The target is an FeS assembly SUF system protein from Bacteroidota, or possibly one domain of it. Its binding site comprises an exposed β-strand, the neighboring helical surface and nearby loops. The binder is a 119-residue nanobody, and both chains are numbered sequentially rather than by an antibody scheme. None of these binders has been made or assayed, so every structure and binding effect is a prediction.

Target sequence: METDEDALAEVVIDKIKLVYDPEIPLNVYDLGLIYRVDINNYDVAITMTLTNPACPSGSEIAGAVKRVIEDIPGVRSTTVRVTFDPPYSPEMMSDAARLELGLL

Starting nanobody: QVQLVESGGGLVQAGGSLRLSCAASGSFLGIADYGWYRQAPGKQRELVAAITSGGRTNYADSVKGRFTISRDNAKNTVYLQMNSLKPGDTAVYYCNLELPLPLYSLVYWGQGTQVTVSS

In the starting model, the nanobody's CDR3 runs along the target strand from Y35 to N40. Binder S105, V107 and framework residue W109 form backbone hydrogen bonds with target Y35, V37 and I39, much as adjacent strands do in a sheet. Binder L103, Y104, L106 and Y108 pack against the strand and its surroundings, while framework Q1 and Q111 add hydrogen bonds to target L8 and N40, respectively. Each round is compared with the baseline, the best design up to that point.

Round 1 makes the CDR3 substitution L106F, and predicted binding is far weaker than for the baseline. Binder L106 packs against target A9 and V37, between helix and strand. Phenylalanine is also hydrophobic, but larger and more rigid. The variant cannot be placed on the target with confidence, so there are no new contacts to explain the loss. L106 stays.

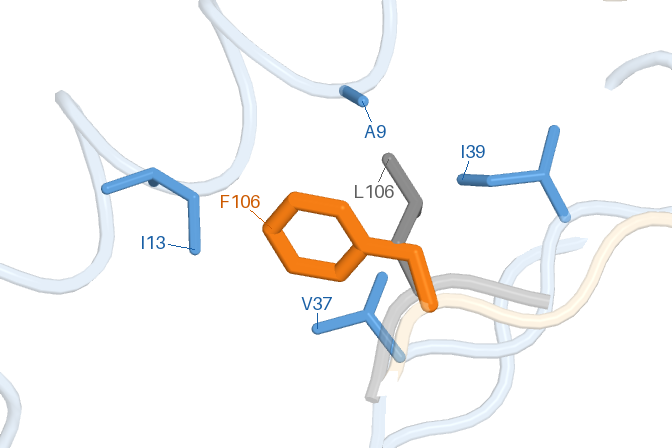
L106F overlaid on the baseline pose near target A9, I13, V37 and I39, with the old side chain gray, the new one orange and target residues blue. Here and below, any dashes link polar atoms that lie close in one sampled model; the text counts only contacts that most of the models share.

When S27K is modeled in round 2, the complex is essentially unaffected. Neither serine nor lysine at this CDR1 position keeps a steady contact with the target, which suggests that the added positive charge has no partner here. The substitution is not adopted.

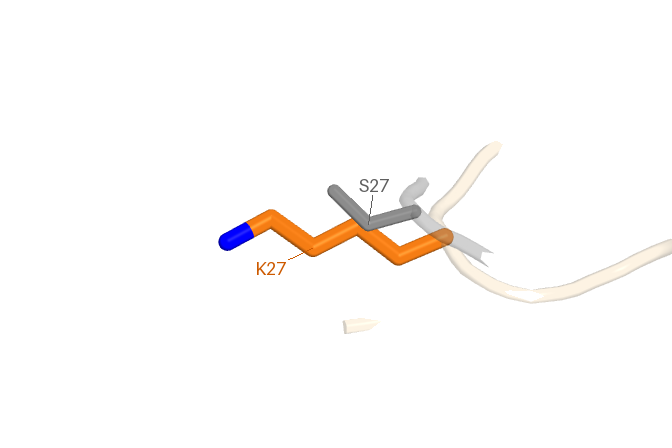
S27K, with no target residue close enough to be drawn.

With L103M in place in round 3, predicted binding is stronger than for the baseline. This CDR3 position packs against target Y29 and S94 both before and after the change. The unbranched, flexible methionine may settle more comfortably against the tyrosine ring, although the unchanged contacts do not establish a cause. L103M enters the baseline.

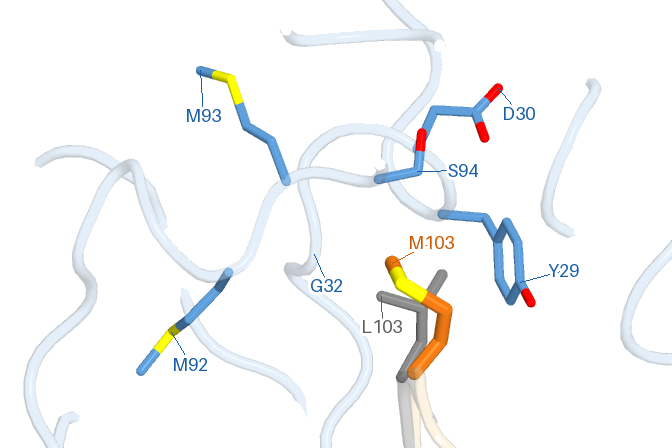
L103M beside target Y29, D30, M92, M93 and S94.

Round 4 combines Y104D, L106Q and Y108N, which the model expects to lower affinity sharply. In the baseline, binder Y104 lies against target I13, Y29, I34 and V37, binder L106 against A9 and V37, and binder Y108 against I39. The variant has no reliable bound arrangement. Putting charged or polar groups on this largely hydrophobic surface plausibly costs both packing and favorable solvation, but the three effects cannot be separated. All three substitutions are discarded.

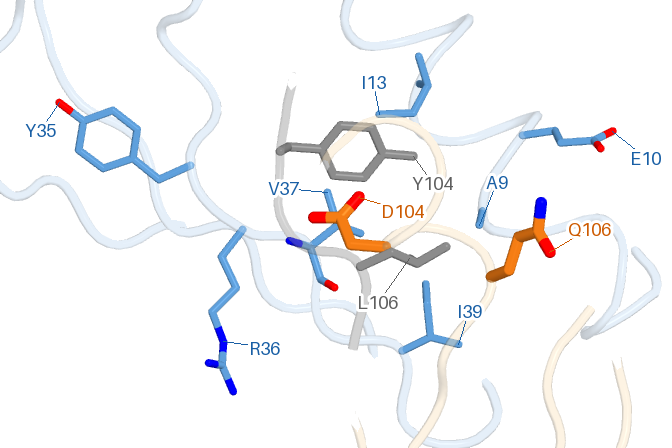
Y104D and L106Q overlaid on the baseline pose near target A9, I13, Y35, V37 and I39.

In round 5, E98R, S105R and L106I together give far weaker computed binding than the baseline, with no dependable pose. Binder E98 only grazes target R36, and binder S105 pairs through its backbone with target Y35 and V37. Two new arginines near target R36 could be repelled by it, while isoleucine changes the shape presented to target A9 and V37. Any of these could contribute, and none is kept.

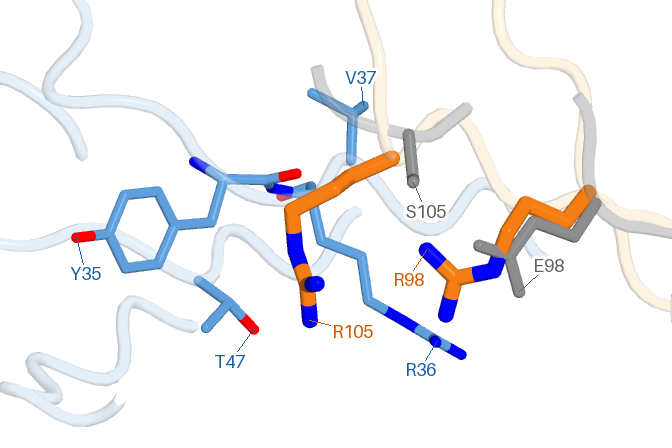
S105R and E98R overlaid on the baseline pose near target Y35, R36, V37 and T47.

When L106F is modeled again in round 6, now alongside M103, the complex is strongly destabilized. The leucine's packing against target A9 and V37 again gives way to an uncertain placement. Methionine at binder position 103 is therefore not enough to accommodate the change, and the baseline stands.

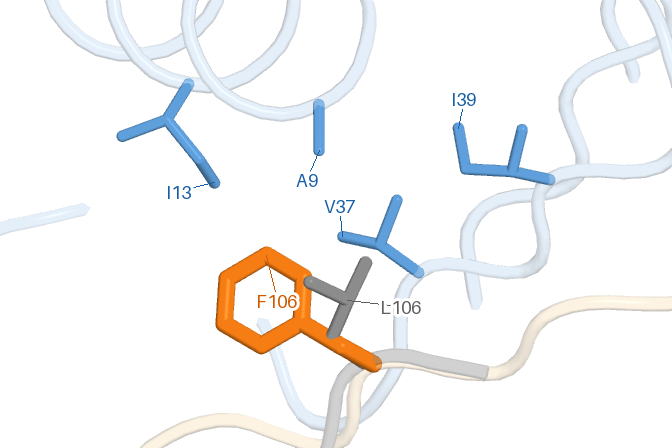
L106F overlaid on the baseline pose beside target A9, I13, V37 and I39.

With Y104I in round 7, binding is predicted to be weaker than for the baseline. The isoleucine retains the tyrosine's contacts with target Y29, I34 and V37 and adds R36, but no longer reaches I13. Binder M103 picks up target D30 and M93, evidently without compensating. A shorter, branched side chain may cover this patch less well than a flat ring does. Y104 is retained.

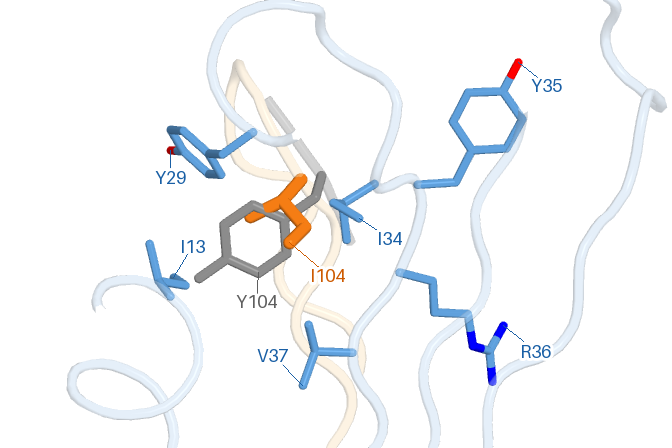
Y104I among target I13, Y29, I34, Y35, R36 and V37.

Round 8 introduces L29P in CDR1, which per the model probably boosts affinity. Neither the leucine nor the proline is in steady contact with the target, and the only contact that changes is the loss of packing between binder Q1 and target D6. The contacts thus do not explain the gain. Proline restricts backbone motion and might help indirectly by shaping the loop. L29P joins L103M in the baseline.

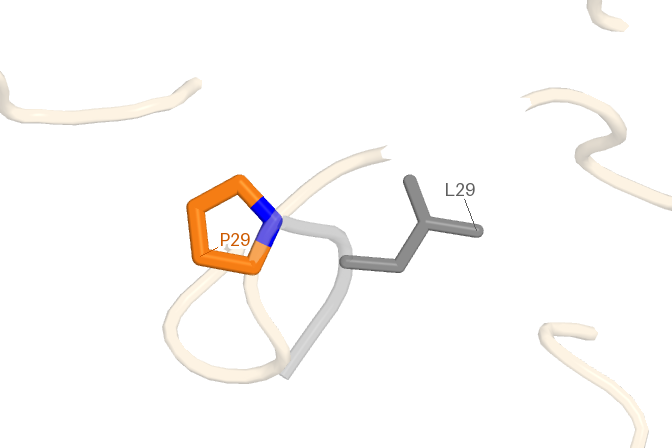
L29P, with the previous binder overlaid on the new pose and no target residue near enough to be drawn.

Round 9 applies Y104R, S105R and L106F, and predicted binding falls far below the baseline. No trustworthy pose emerges. Arginine at binder position 104 would bring a charge to the patch formed by target I13, Y29, I34 and V37, and arginine at 105 would lie near target R36. Because L106F alone has already caused a large loss, the result says little about either arginine. The set is dropped.

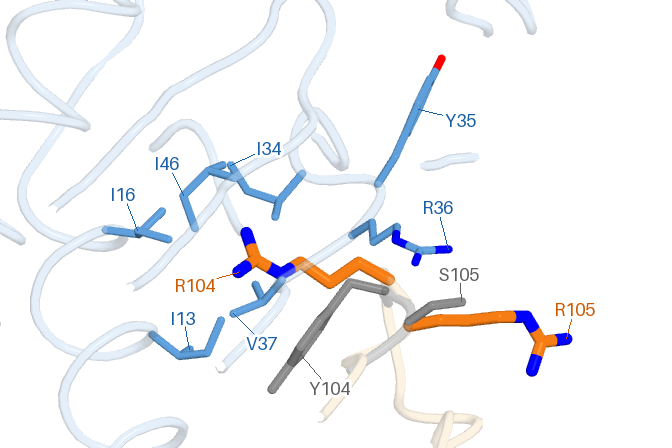
Y104R and S105R overlaid on the baseline pose near target I13, I16, I34, Y35, R36 and V37.

When L106F alone is modeled on the P29 baseline in round 10, the complex is again strongly destabilized. No well-defined arrangement replaces the leucine's contacts with target A9 and V37. The CDR1 proline does not change the response to this substitution, and L106 remains.

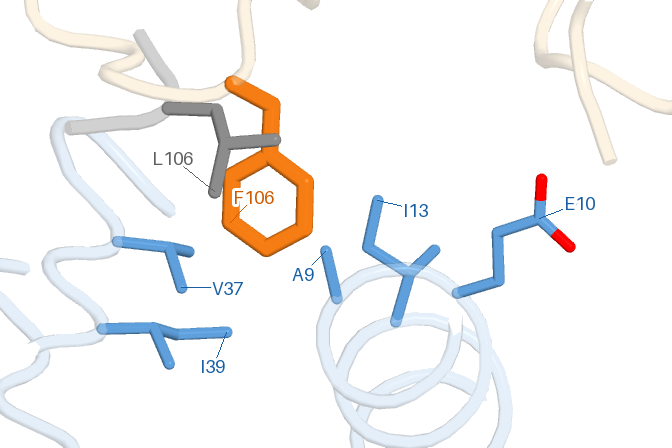
L106F near target A9, E10, I13, V37 and I39.

With Y104R, S105P and L106V in round 11, computed binding is much weaker than for the baseline, and the pose is unresolved. Proline has no backbone NH, so at binder position 105 it would be expected to disrupt the pairing with target Y35 and V37. The arginine again puts a charge on hydrophobic surface, and valine has less reach than leucine toward target A9. These possible causes are confounded, and the baseline is unchanged.

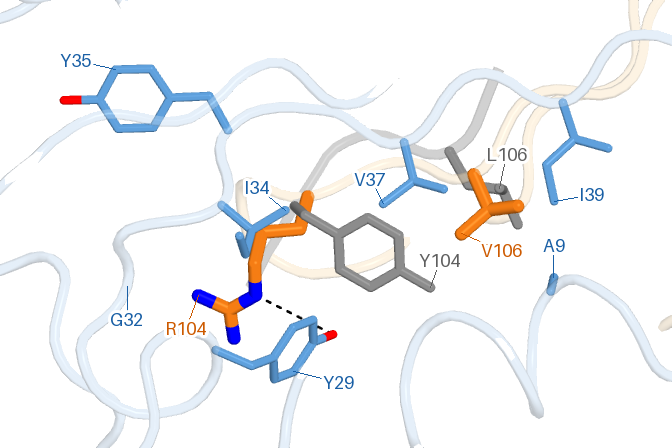
Y104R and L106V near target A9, Y29, I34, Y35, V37 and I39.

Round 12 combines M103S, Y104N and V107T, which the model expects to reduce affinity greatly. Binder M103 and Y104 both pack against target Y29, while binder V107 lies against target R36 and D38 and shares backbone hydrogen bonds with V37 and I39. The variant has no credible placement. Threonine can preserve backbone pairing in principle, but the three changes together remove much nonpolar surface, a plausible reason for the loss. None is carried forward.

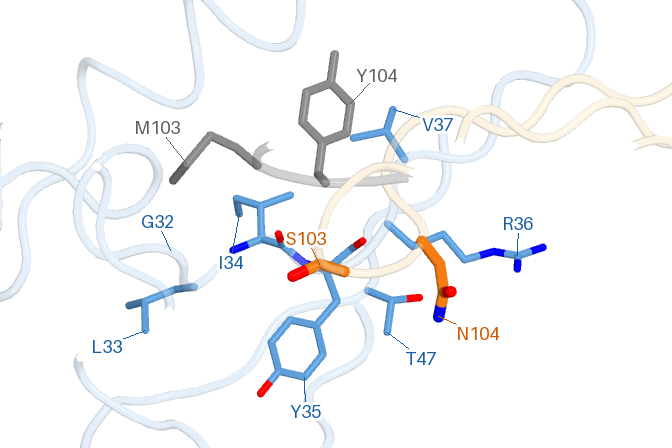
Y104N and M103S overlaid on the baseline pose near target G32, L33, I34, Y35, R36 and V37.

In round 13, M103I, Y104E and V107F give far weaker predicted binding than the baseline, again without a settled pose. Binder positions 103 and 107 stay hydrophobic but change shape, whereas glutamate places a negative charge where the tyrosine meets target I13, I34 and V37. The charge is a likely liability, though it is not tested separately. The variant is set aside.

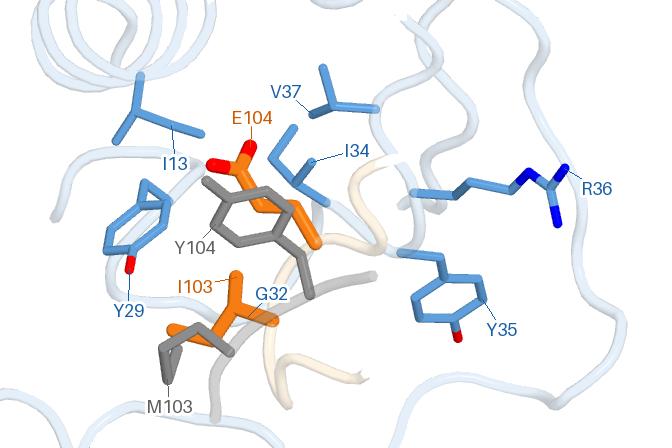
M103I and Y104E overlaid on the baseline pose near target I13, Y29, I34, Y35 and V37.

When Y104F is modeled in round 14, the complex is destabilized. Phenylalanine packs against the same target residues as tyrosine: I13, Y29, I34 and V37. Only the hydroxyl is removed, and no hydrogen bond to the target is seen for that group, so the contacts leave the loss unexplained. The baseline keeps Y104.

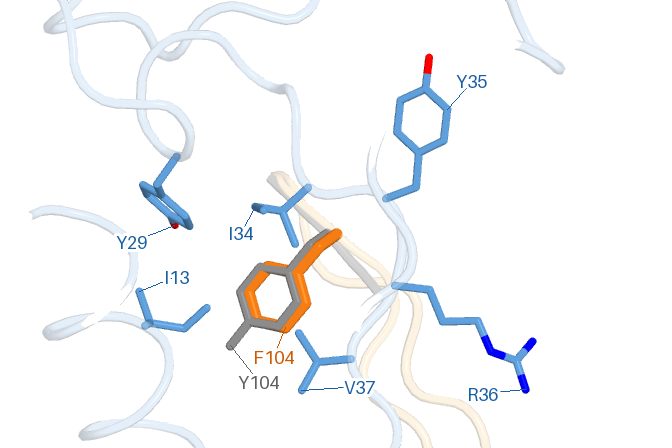
Y104F against target I13, Y29, I34, Y35, R36 and V37.

With N96D in round 15, predicted binding is about the same as for the baseline. Binder N96, at the base of CDR3, makes only glancing contact with target R36. Aspartate could in principle form a salt bridge with that arginine, but it holds no steady contact with the target. The substitution is not retained.

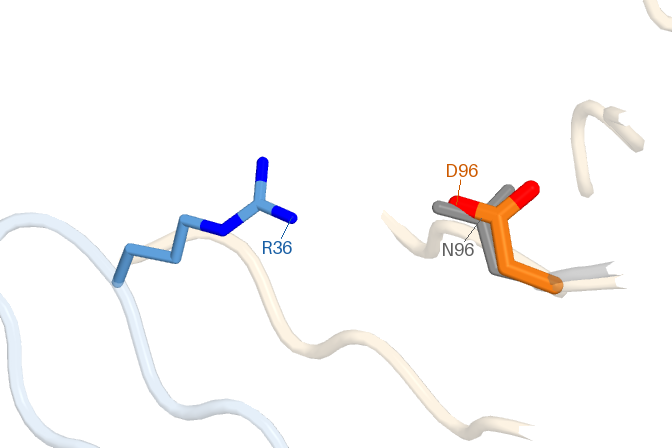
N96D near target R36.

Round 16 combines S27K, Y104F and L106F, which per the model probably raises affinity. Binder F106 keeps the leucine's contacts with target A9 and V37 and extends to L8, V12 and I39, bridging helix and strand more broadly. Binder F104 keeps the tyrosine's partners and adds target Y35, while binder K27 just brushes the acidic target residues D4 and E5. Elsewhere, binder S105 gains packing against target R36, binder V107 loses its packing against R36 and D38, and binder Q1 loses its hydrogen bond to target L8.

Individually, these substitutions are predicted to be neutral, harmful and severely harmful, respectively, so their effects are not additive. The two phenylalanines may fit only after a small joint adjustment of CDR3, but no pair is tested, and a role for the lysine cannot be excluded. All three enter the baseline.

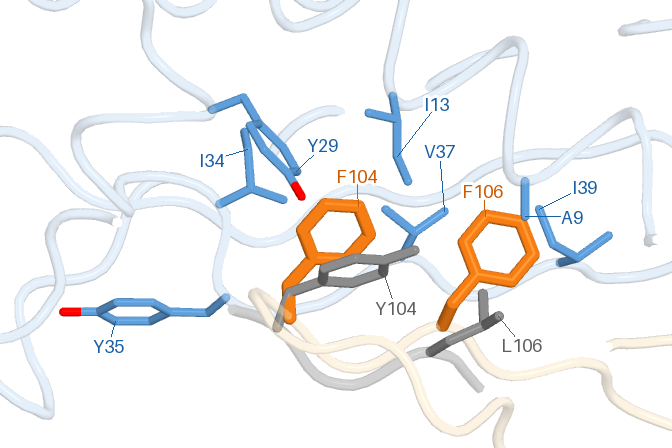
Y104F and L106F against target A9, I13, Y29, I34, Y35, V37 and I39.

The round 16 design is the best overall, carrying S27K, L29P, L103M, Y104F and L106F. Its interface is modeled with confidence, and its predicted binding is far stronger than that of the starting nanobody.

Final nanobody: QVQLVESGGGLVQAGGSLRLSCAASGKFPGIADYGWYRQAPGKQRELVAAITSGGRTNYADSVKGRFTISRDNAKNTVYLQMNSLKPGDTAVYYCNLELPLPMFSFVYWGQGTQVTVSS

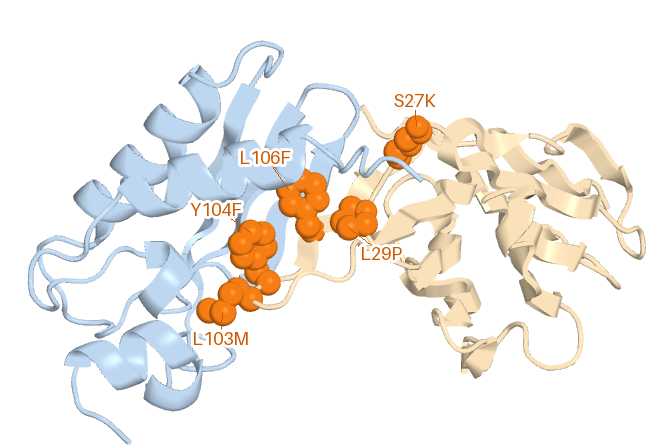
The final complex, with the target pale blue, the binder pale orange and the side chains that differ from the start as orange spheres.

The predictions favor a binder that pairs its backbone with target Y35, V37 and I39, here through positions 105, 107 and 109, and covers the adjoining surface with hydrophobic side chains. Methionine is preferred to leucine at binder position 103, against target Y29 and S94. Position 104 is best served by an aromatic ring on target I13, Y29, I34 and V37, and position 106 by a hydrophobic group between helix and strand. Tyrosine with leucine suits these two positions, while the best design uses two phenylalanines alongside K27. Binder Y108 and W109 complete the interface at target D38, I39 and N40, and P29 helps without a steady contact.

The predictions argue against introducing either phenylalanine alone or putting isoleucine at binder position 104. They also disfavor charged or small polar side chains at the hydrophobic positions, and arginine or proline at 105, although that evidence comes entirely from combined substitutions.